# Side-chain swaps in a minibinder against a BlaI/MecI/CopY family regulator

The target, a BlaI/MecI/CopY family transcriptional regulator from Eubacteriales: MAEIQLGVIEARYADMIWAHEPVTSSELVKMTAVEFNWKRTTAHNVLRRLIDKGLFRNENGVVTAVISRDEFYSMQSRQYVEDTFDGSLPAFLAAFMQGGKITADEAEEIRRMIDRAEE

The starting binder, three helices in 69 residues: SRRERRLRREIEKMARELRELLDEVPEDYEEFRDVLEAMIELLEKSTEDNYEKVLEVAYIIGFVFIERR

A model of the two together, with the target as the first chain:
Amino acid sequence: MAEIQLGVIEARYADMIWAHEPVTSSELVKMTAVEFNWKRTTAHNVLRRLIDKGLFRNENGVVTAVISRDEFYSMQSRQYVEDTFDGSLPAFLAAFMQGGKITADEAEEIRRMIDRAEE
Amino acid sequence: SRRERRLRREIEKMARELRELLDEVPEDYEEFRDVLEAMIELLEKSTEDNYEKVLEVAYIIGFVFIERR
């Protein structure tokens, strides 16, 4: 499984694309100009990098996801756990617990994820 | 298949380890306990038809904690 790593600006853009796909590259230029204060060349260059990494495709000016947001962040989590906790997600959660309680909002979000998976 | 057996073993191991962790959760960490119990239930109810989806959800939940810092 190929490792995909995103820089800060790449991750921000990817989240925007996942939230709006299918979306034209022209629309993305407008949105990134407003939300990120990006020039058109930046929007095009970062989009090309995301496509080269295999997250999105551009067909006739329409951008769609090749890898969903859920798939991508699941892969990132697995990679982090493999690198730091010998592949044990429970070991990671145990270490996280030492850092403090989770919020009710976080717990609700997680419960929603679980409910969606059981559907 | 070899992939299905690997996924099943991974799910079973994760569920066992989460149950062990559950025993160590402080009494006042109610939200964390609730999350662990829900994760364990998700894993234990999995079938060959959804092993990949169940693991995907488990790791996305892990990412929520990673993103929190």

The site had a hydrophobic core, including target F92, L93, F96, M97 and I110, bordered by charged residues such as D70, R78, K101 and E106. Below, residues numbered 70 or higher are the target's, and the rest are the binder's. All structures and binding outcomes here were predicted, never measured. Each round made swaps in the parent, the best design so far.

## Round 1: E31A and F65L

Binder E31 lay against I102 and A107, and F65 sat among F92, L93, F96, I102 and I110. The predicted effect was reduced target engagement. No reliable pose emerged, so neither swap could be singled out.

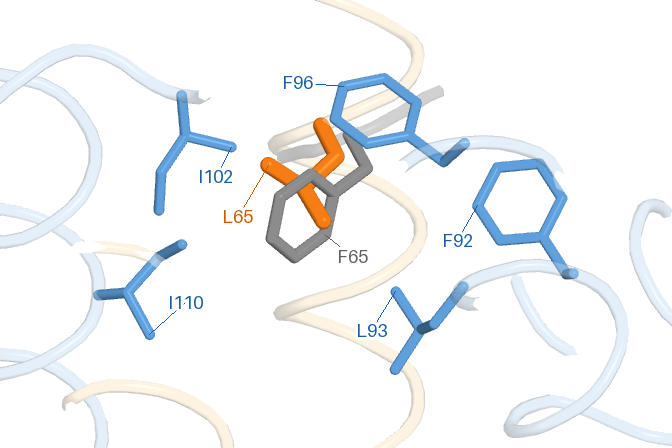
F65L beside target F92, L93 and F96, with the old side chain gray, the new one orange and target residues blue. These views use one predicted model apiece and draw its polar contacts as dashes; the discussion ignores those that don't recur across predictions.

## Round 2: Y59H and I60M

Y59 touched S74, R78 and L89 and made a backbone hydrogen bond with S77; I60 met D70, S74 and M113. The pair was computed to be binding-neutral. Histidine lost L89 but kept the bond, and methionine kept isoleucine's partners, suggesting adequate substitutes. Neither was retained.

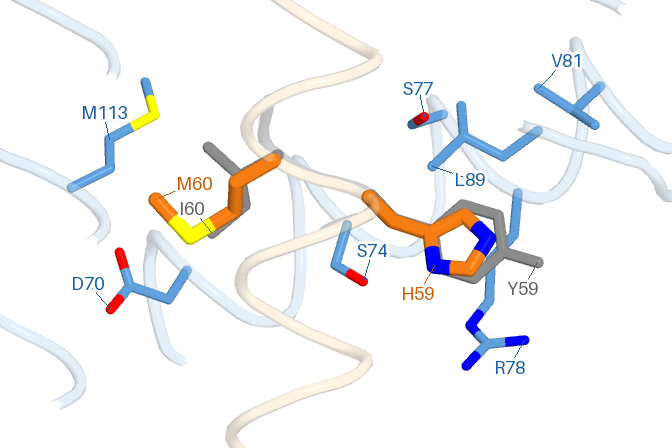
Y59H and I60M with target D70, S77, L89 and M113.

## Round 3: E31N and V64F

E31 rested on I102 and A107, and V64, in helix 3, on I110 and M113. The modelled verdict was greatly improved binding, and this became the parent. N31 hydrogen-bonded to the I102 backbone, while the larger F64 also reached E106 and E109. Either the loop anchor or the broader packing could explain the gain.

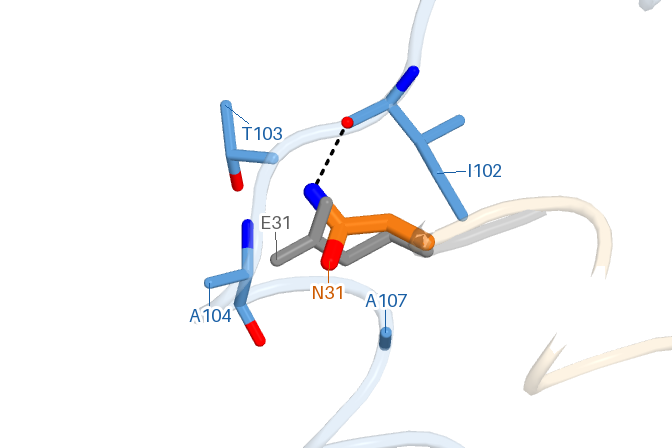
E31N with target I102, T103, A104 and A107.

## Round 4: G62A and F65L

G62 only grazed S77, L89 and F92, while F65 occupied the hydrophobic core. Predicted affinity stayed about level, and the parent stood. The A62 methyl met F92 and L65 lost L93, perhaps an even trade.

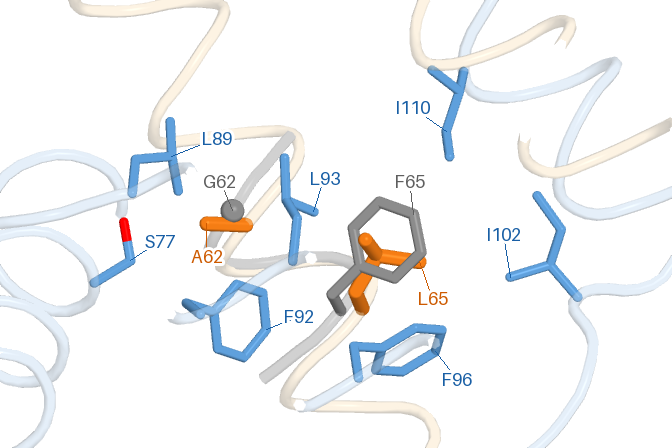
G62A and F65L with target F92, L93 and F96.

## Round 5: L21K, I61K and R69M

L21 covered L93 and A94, I61 covered I110 and I114, and binder R69 hydrogen-bonded to Y80. These swaps were predicted to weaken binding severely. No dependable pose remained, but two lysines facing hydrophobic surface would likely be costly to desolvate.

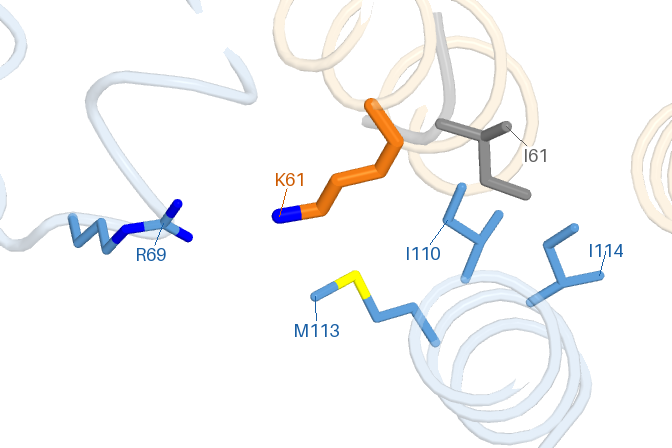
I61K with target I110, M113 and I114.

## Round 6: E17D, K45L and F64H

E17 hydrogen-bonded to S88, K45 had no steady partner, and F64 spanned E106, E109, I110 and M113. The variant's computed affinity sank far below the parent's. The shorter D17 lost its bond, the more polar H64 kept only I110, and L45 stayed unengaged. Both losses plausibly contributed.

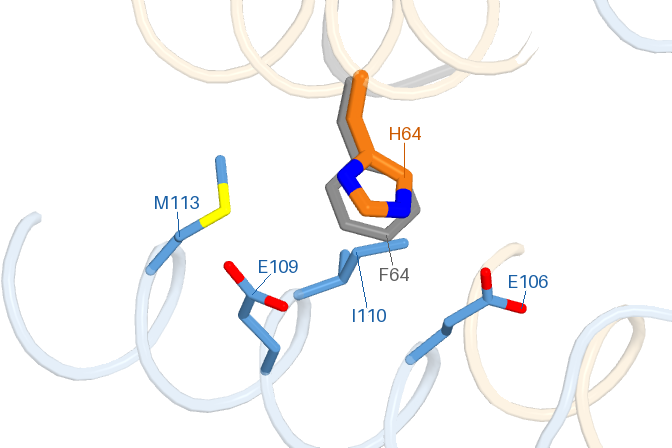
F64H with target E106, E109, I110 and M113.

## Round 7: E56H, Y59L and I61L

E56 sat near the like-charged D70 and E71, Y59 along S74, S77 and R78, and I61 on I110 and I114. Modelled engagement fell sharply, leaving no trustworthy pose. Any relief of repulsion may have been outweighed by poorer fit at 59 or 61.

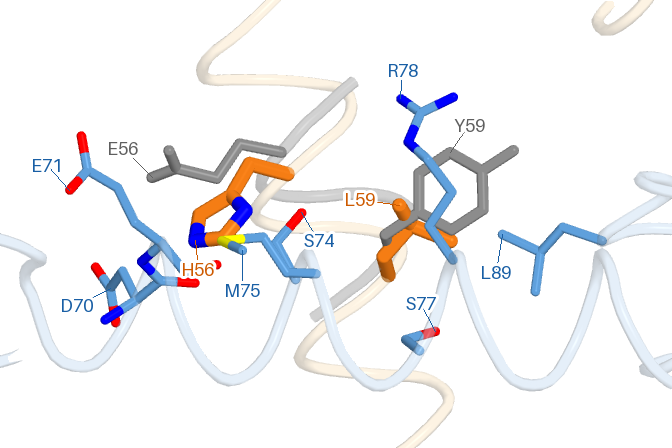
Y59L and E56H, overlaid on the parent's pose, with target D70, E71, S77 and R78.

## Round 8: E17A and A38S

E17 bonded to S88 and leaned on P90; A38 just brushed R111 and I114. The pair was a predicted loss for binding. A17 kept P90 but could not bond to S88, a likelier cause than S38, which remained peripheral.

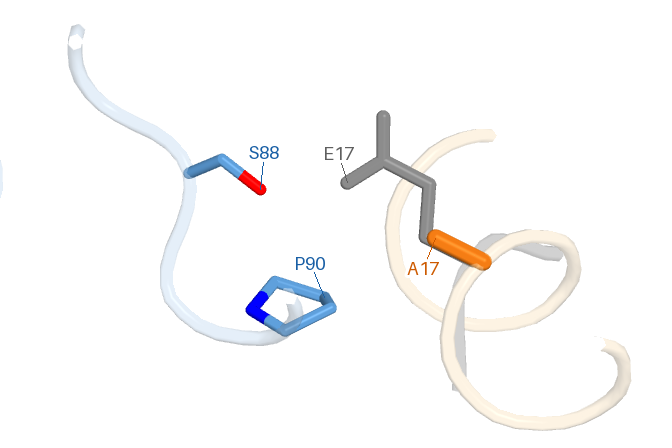
E17A with target S88 and P90.

## Round 9: M14E, D28L and G62N

M14 lay on L89 and P90, D28 formed a salt bridge with K101, and G62 skimmed F92. The computed verdict was much poorer binding, without a credible pose. Burying glutamate, removing the bridge or crowding position 62 could each have hurt.

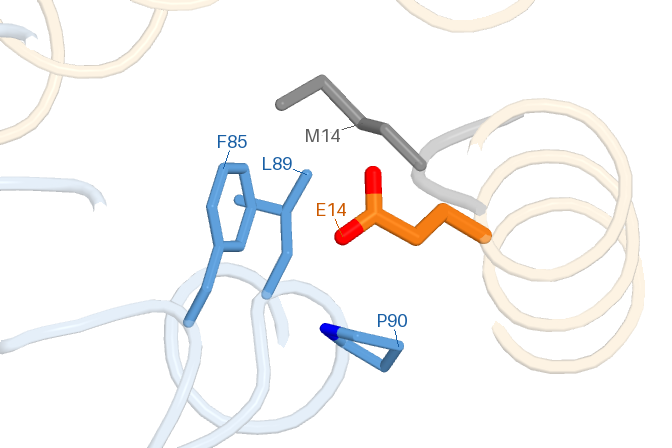
M14E with target F85, L89 and P90.

## Round 10: Y59F and F64Y

One swap took a hydroxyl from the ring against S77 and R78; the other added one to the ring over I110 and M113. Expected affinity dropped steeply. With no reliable pose, contacts could not explain why such small changes cost so much.

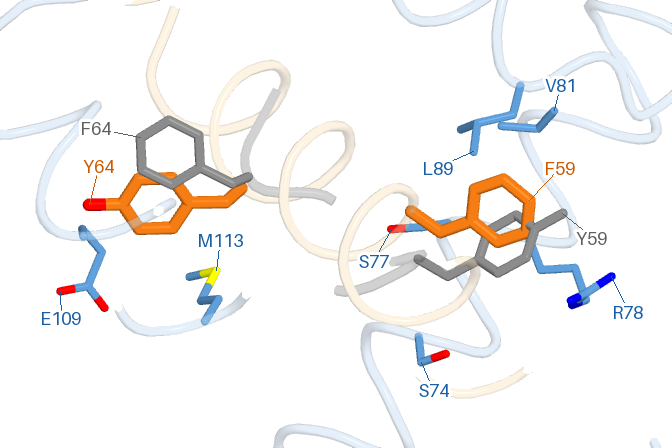
Y59F and F64Y with target S77, R78, E109 and M113.

## Round 11: E17Q and V57I

E17 bonded to S88, and V57 touched I114 and A117. The swaps were predicted to weaken binding. Q17 lost the bond despite matching glutamate's length, hinting that the carboxylate mattered, though I57 also lost I114.

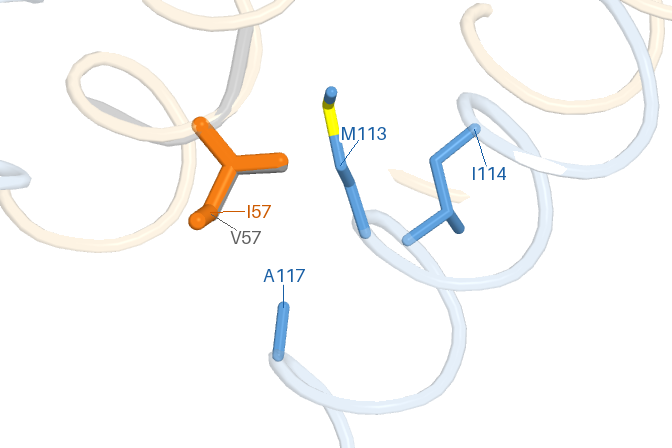
V57I with target M113, I114 and A117.

## Round 12: N31D, F65L and R68K

N31 held the I102 backbone, F65 filled the core, and R68 bridged to E106 and E109. The variant's modelled affinity fell below the parent's. D31, lacking an amide donor, lost the bond, L65 kept only F96 and I110, and K68 made neither bridge. The damage may have been cumulative.

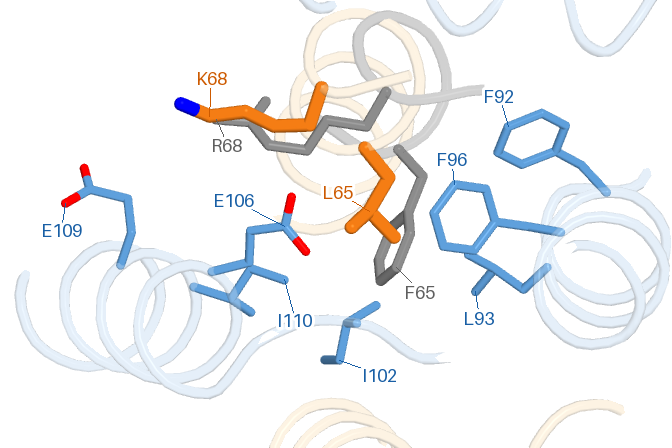
F65L and R68K with target F96, E106, E109 and I110.

## Round 13: I60L, G62A and F65L

I60 touched D70 and S74, while G62 bordered the core that held F65. Predicted engagement improved, and all three swaps entered the parent. L60 traded S74 for Y73 and M113, and A62 and L65 both met F92. Since the other two swaps were neutral together in round 4, leucine's different branching at 60 apparently tipped the balance.

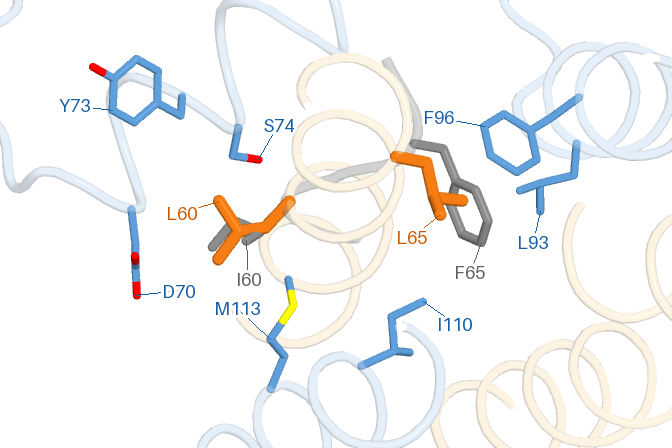
F65L and I60L with target Y73, F96, I110 and M113.

## Round 14: L21N and L60F

L21 lay over L93 and A94, and L60 between D70, Y73 and M113. The pair was a large computed loss. N21 scarcely reached the target, and F60 gave up D70. Uncovering hydrophobic L93 was a plausible cause, although the bulkier ring could also have contributed.

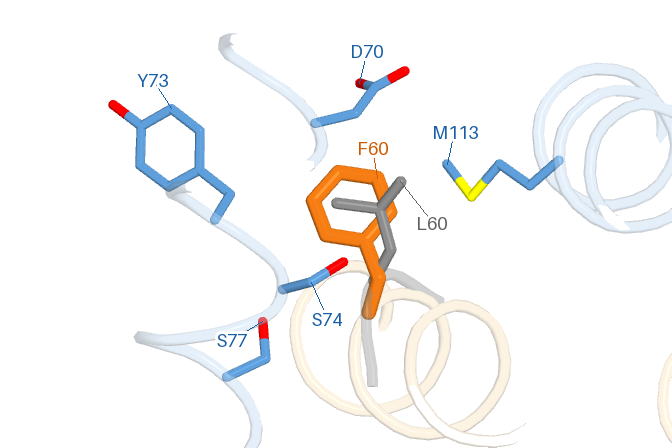
L60F with target D70, Y73 and M113.

## Round 15: V25I, L60D and R69Y

V25 touched M97, L60 touched D70, Y73 and M113, and binder R69 now met F96 and bridged to E106. The predicted verdict was far weaker binding, with no convincing pose. An aspartate facing D70 and hydrophobic neighbours was one suspect, and removal of the arginine's charge another.

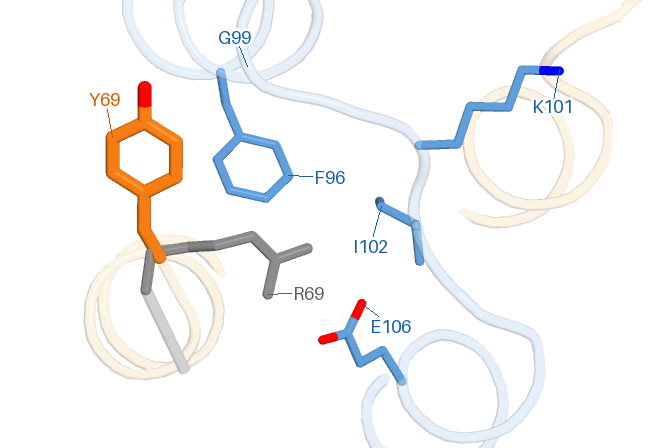
Binder R69Y with target F96, K101 and E106.

## Round 16: E17N, F63Y and L65Y

E17 bonded to S88, F63 leaned on Y73, and L65 contacted F92, F96 and I110. Modelled affinity weakened greatly. Y63 added a backbone hydrogen bond with S77, but N17 lost S88, and Y65 exchanged F92 for L93 and I102. The missing bond or a hydroxyl in the core may have outweighed the additions.

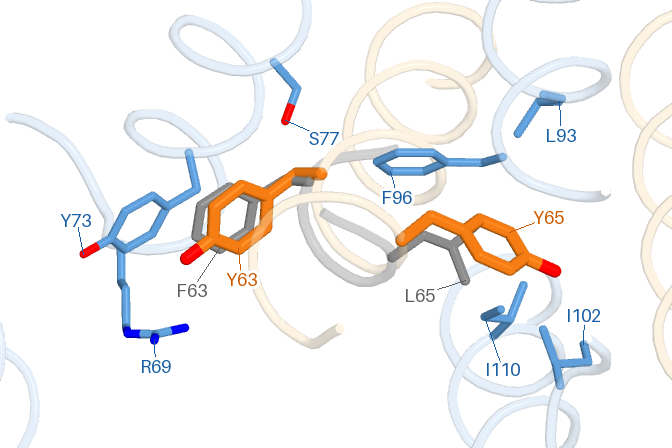
L65Y and F63Y with target Y73, S77, L93 and F96.

## Round 17: L60A and F64I

L60 and F64 shared M113, with L60 also reaching D70 and Y73, and F64 reaching E106, E109 and I110. Shrinking both was predicted to weaken binding. A60 kept only D70, and I64 gained Y73 but lost E106 and I110, probably leaving this face underfilled.

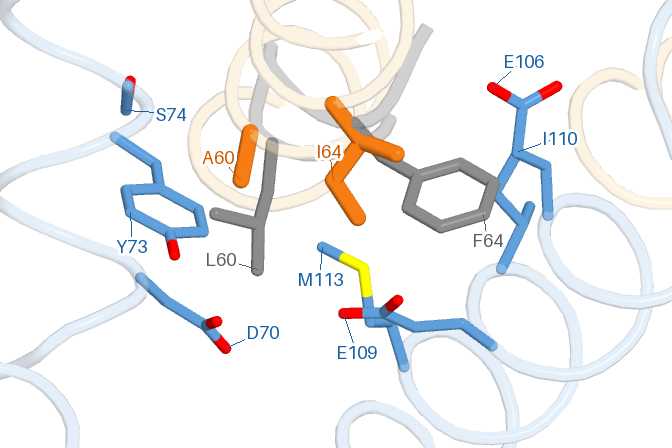
F64I and L60A with target Y73, E106, I110 and M113.

## Round 18: K45R and R68L

K45, in helix 2, had no stable partner, and R68 bridged to E106. The variant's expected affinity rose above the parent's, and both swaps were kept. R45 formed a salt bridge with E118, while L68 stayed against E106 without the charge pairing. Arginine's reach may have helped, but neither swap was tested alone.

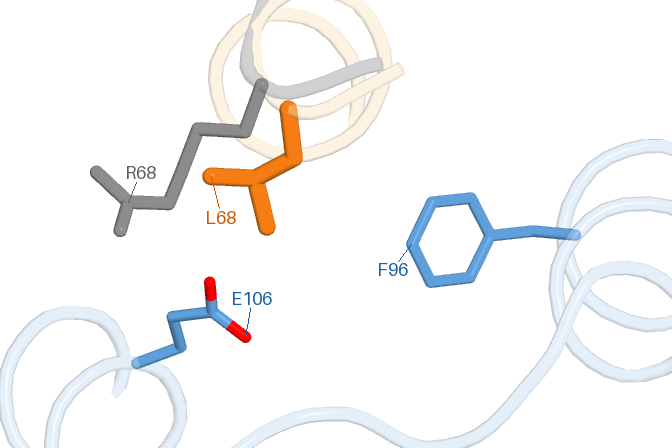
R68L with target F96 and E106.

## Round 19: L21M and F63I

L21 sat on L93 and A94, and F63 on Y73. Computed engagement was sharply reduced. M21 kept both partners and I63 added S77, while nearby L60 lost M113. These modest shifts did not explain so large a drop.

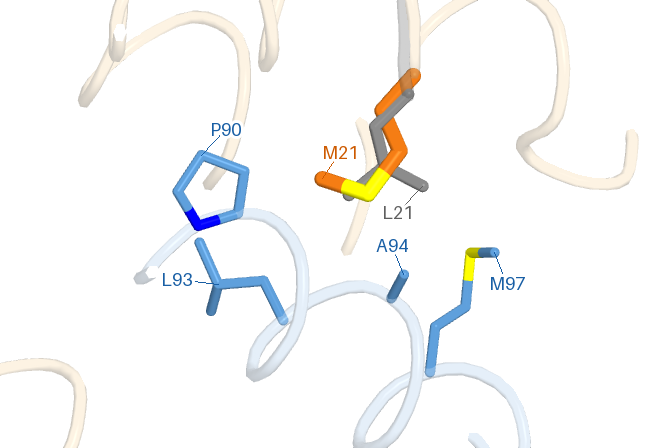
L21M with target P90, L93, A94 and M97.

## The design carrying E31N, K45R, I60L, G62A, V64F, F65L and R68L

The best design came from round 18 and was predicted to bind far better than the start: SRRERRLRREIEKMARELRELLDEVPEDYENFRDVLEAMIELLERSTEDNYEKVLEVAYLIAFFLIELR

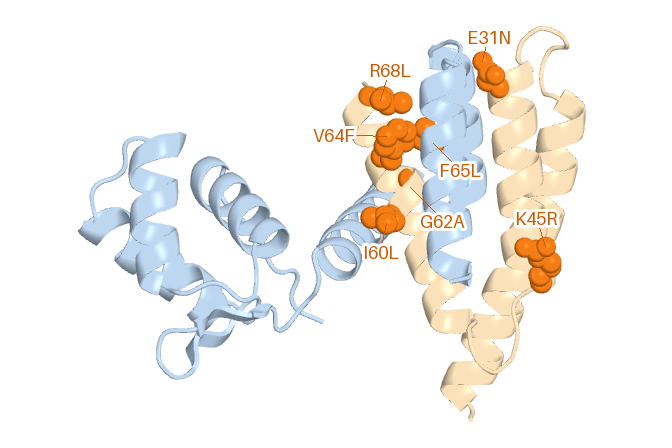
The final complex, target pale blue and binder pale orange, with side chains changed from the start as orange spheres.

## What this target wants

The predictions favored a closely fitted hydrophobic face on binder helix 3: leucine at 60 and phenylalanine at 64 around target M113, with I61 against I110 and I114. Leucine served at 65 alongside a small alanine at 62. Binder M14, L21 and F32 covered the target's hydrophobic stretch from L89 to M97. At 59, the polar rings of tyrosine and histidine were tolerated, whereas variants carrying leucine or phenylalanine fared badly.

Around that core, the models favored specific polar partners: asparagine at 31 for the I102 backbone, aspartate at 28 for K101, and arginine at 45 for E118. Every variant replacing E17 did worse, although its bond to S88 was absent from the final model.

The predictions disfavored charged or polar side chains at the hydrophobic positions 14, 21, 60, 61, 64 and 65, and even some conservative changes, such as L21M with F63I. Because swaps always came in groups, most of these single-position preferences remain inferences.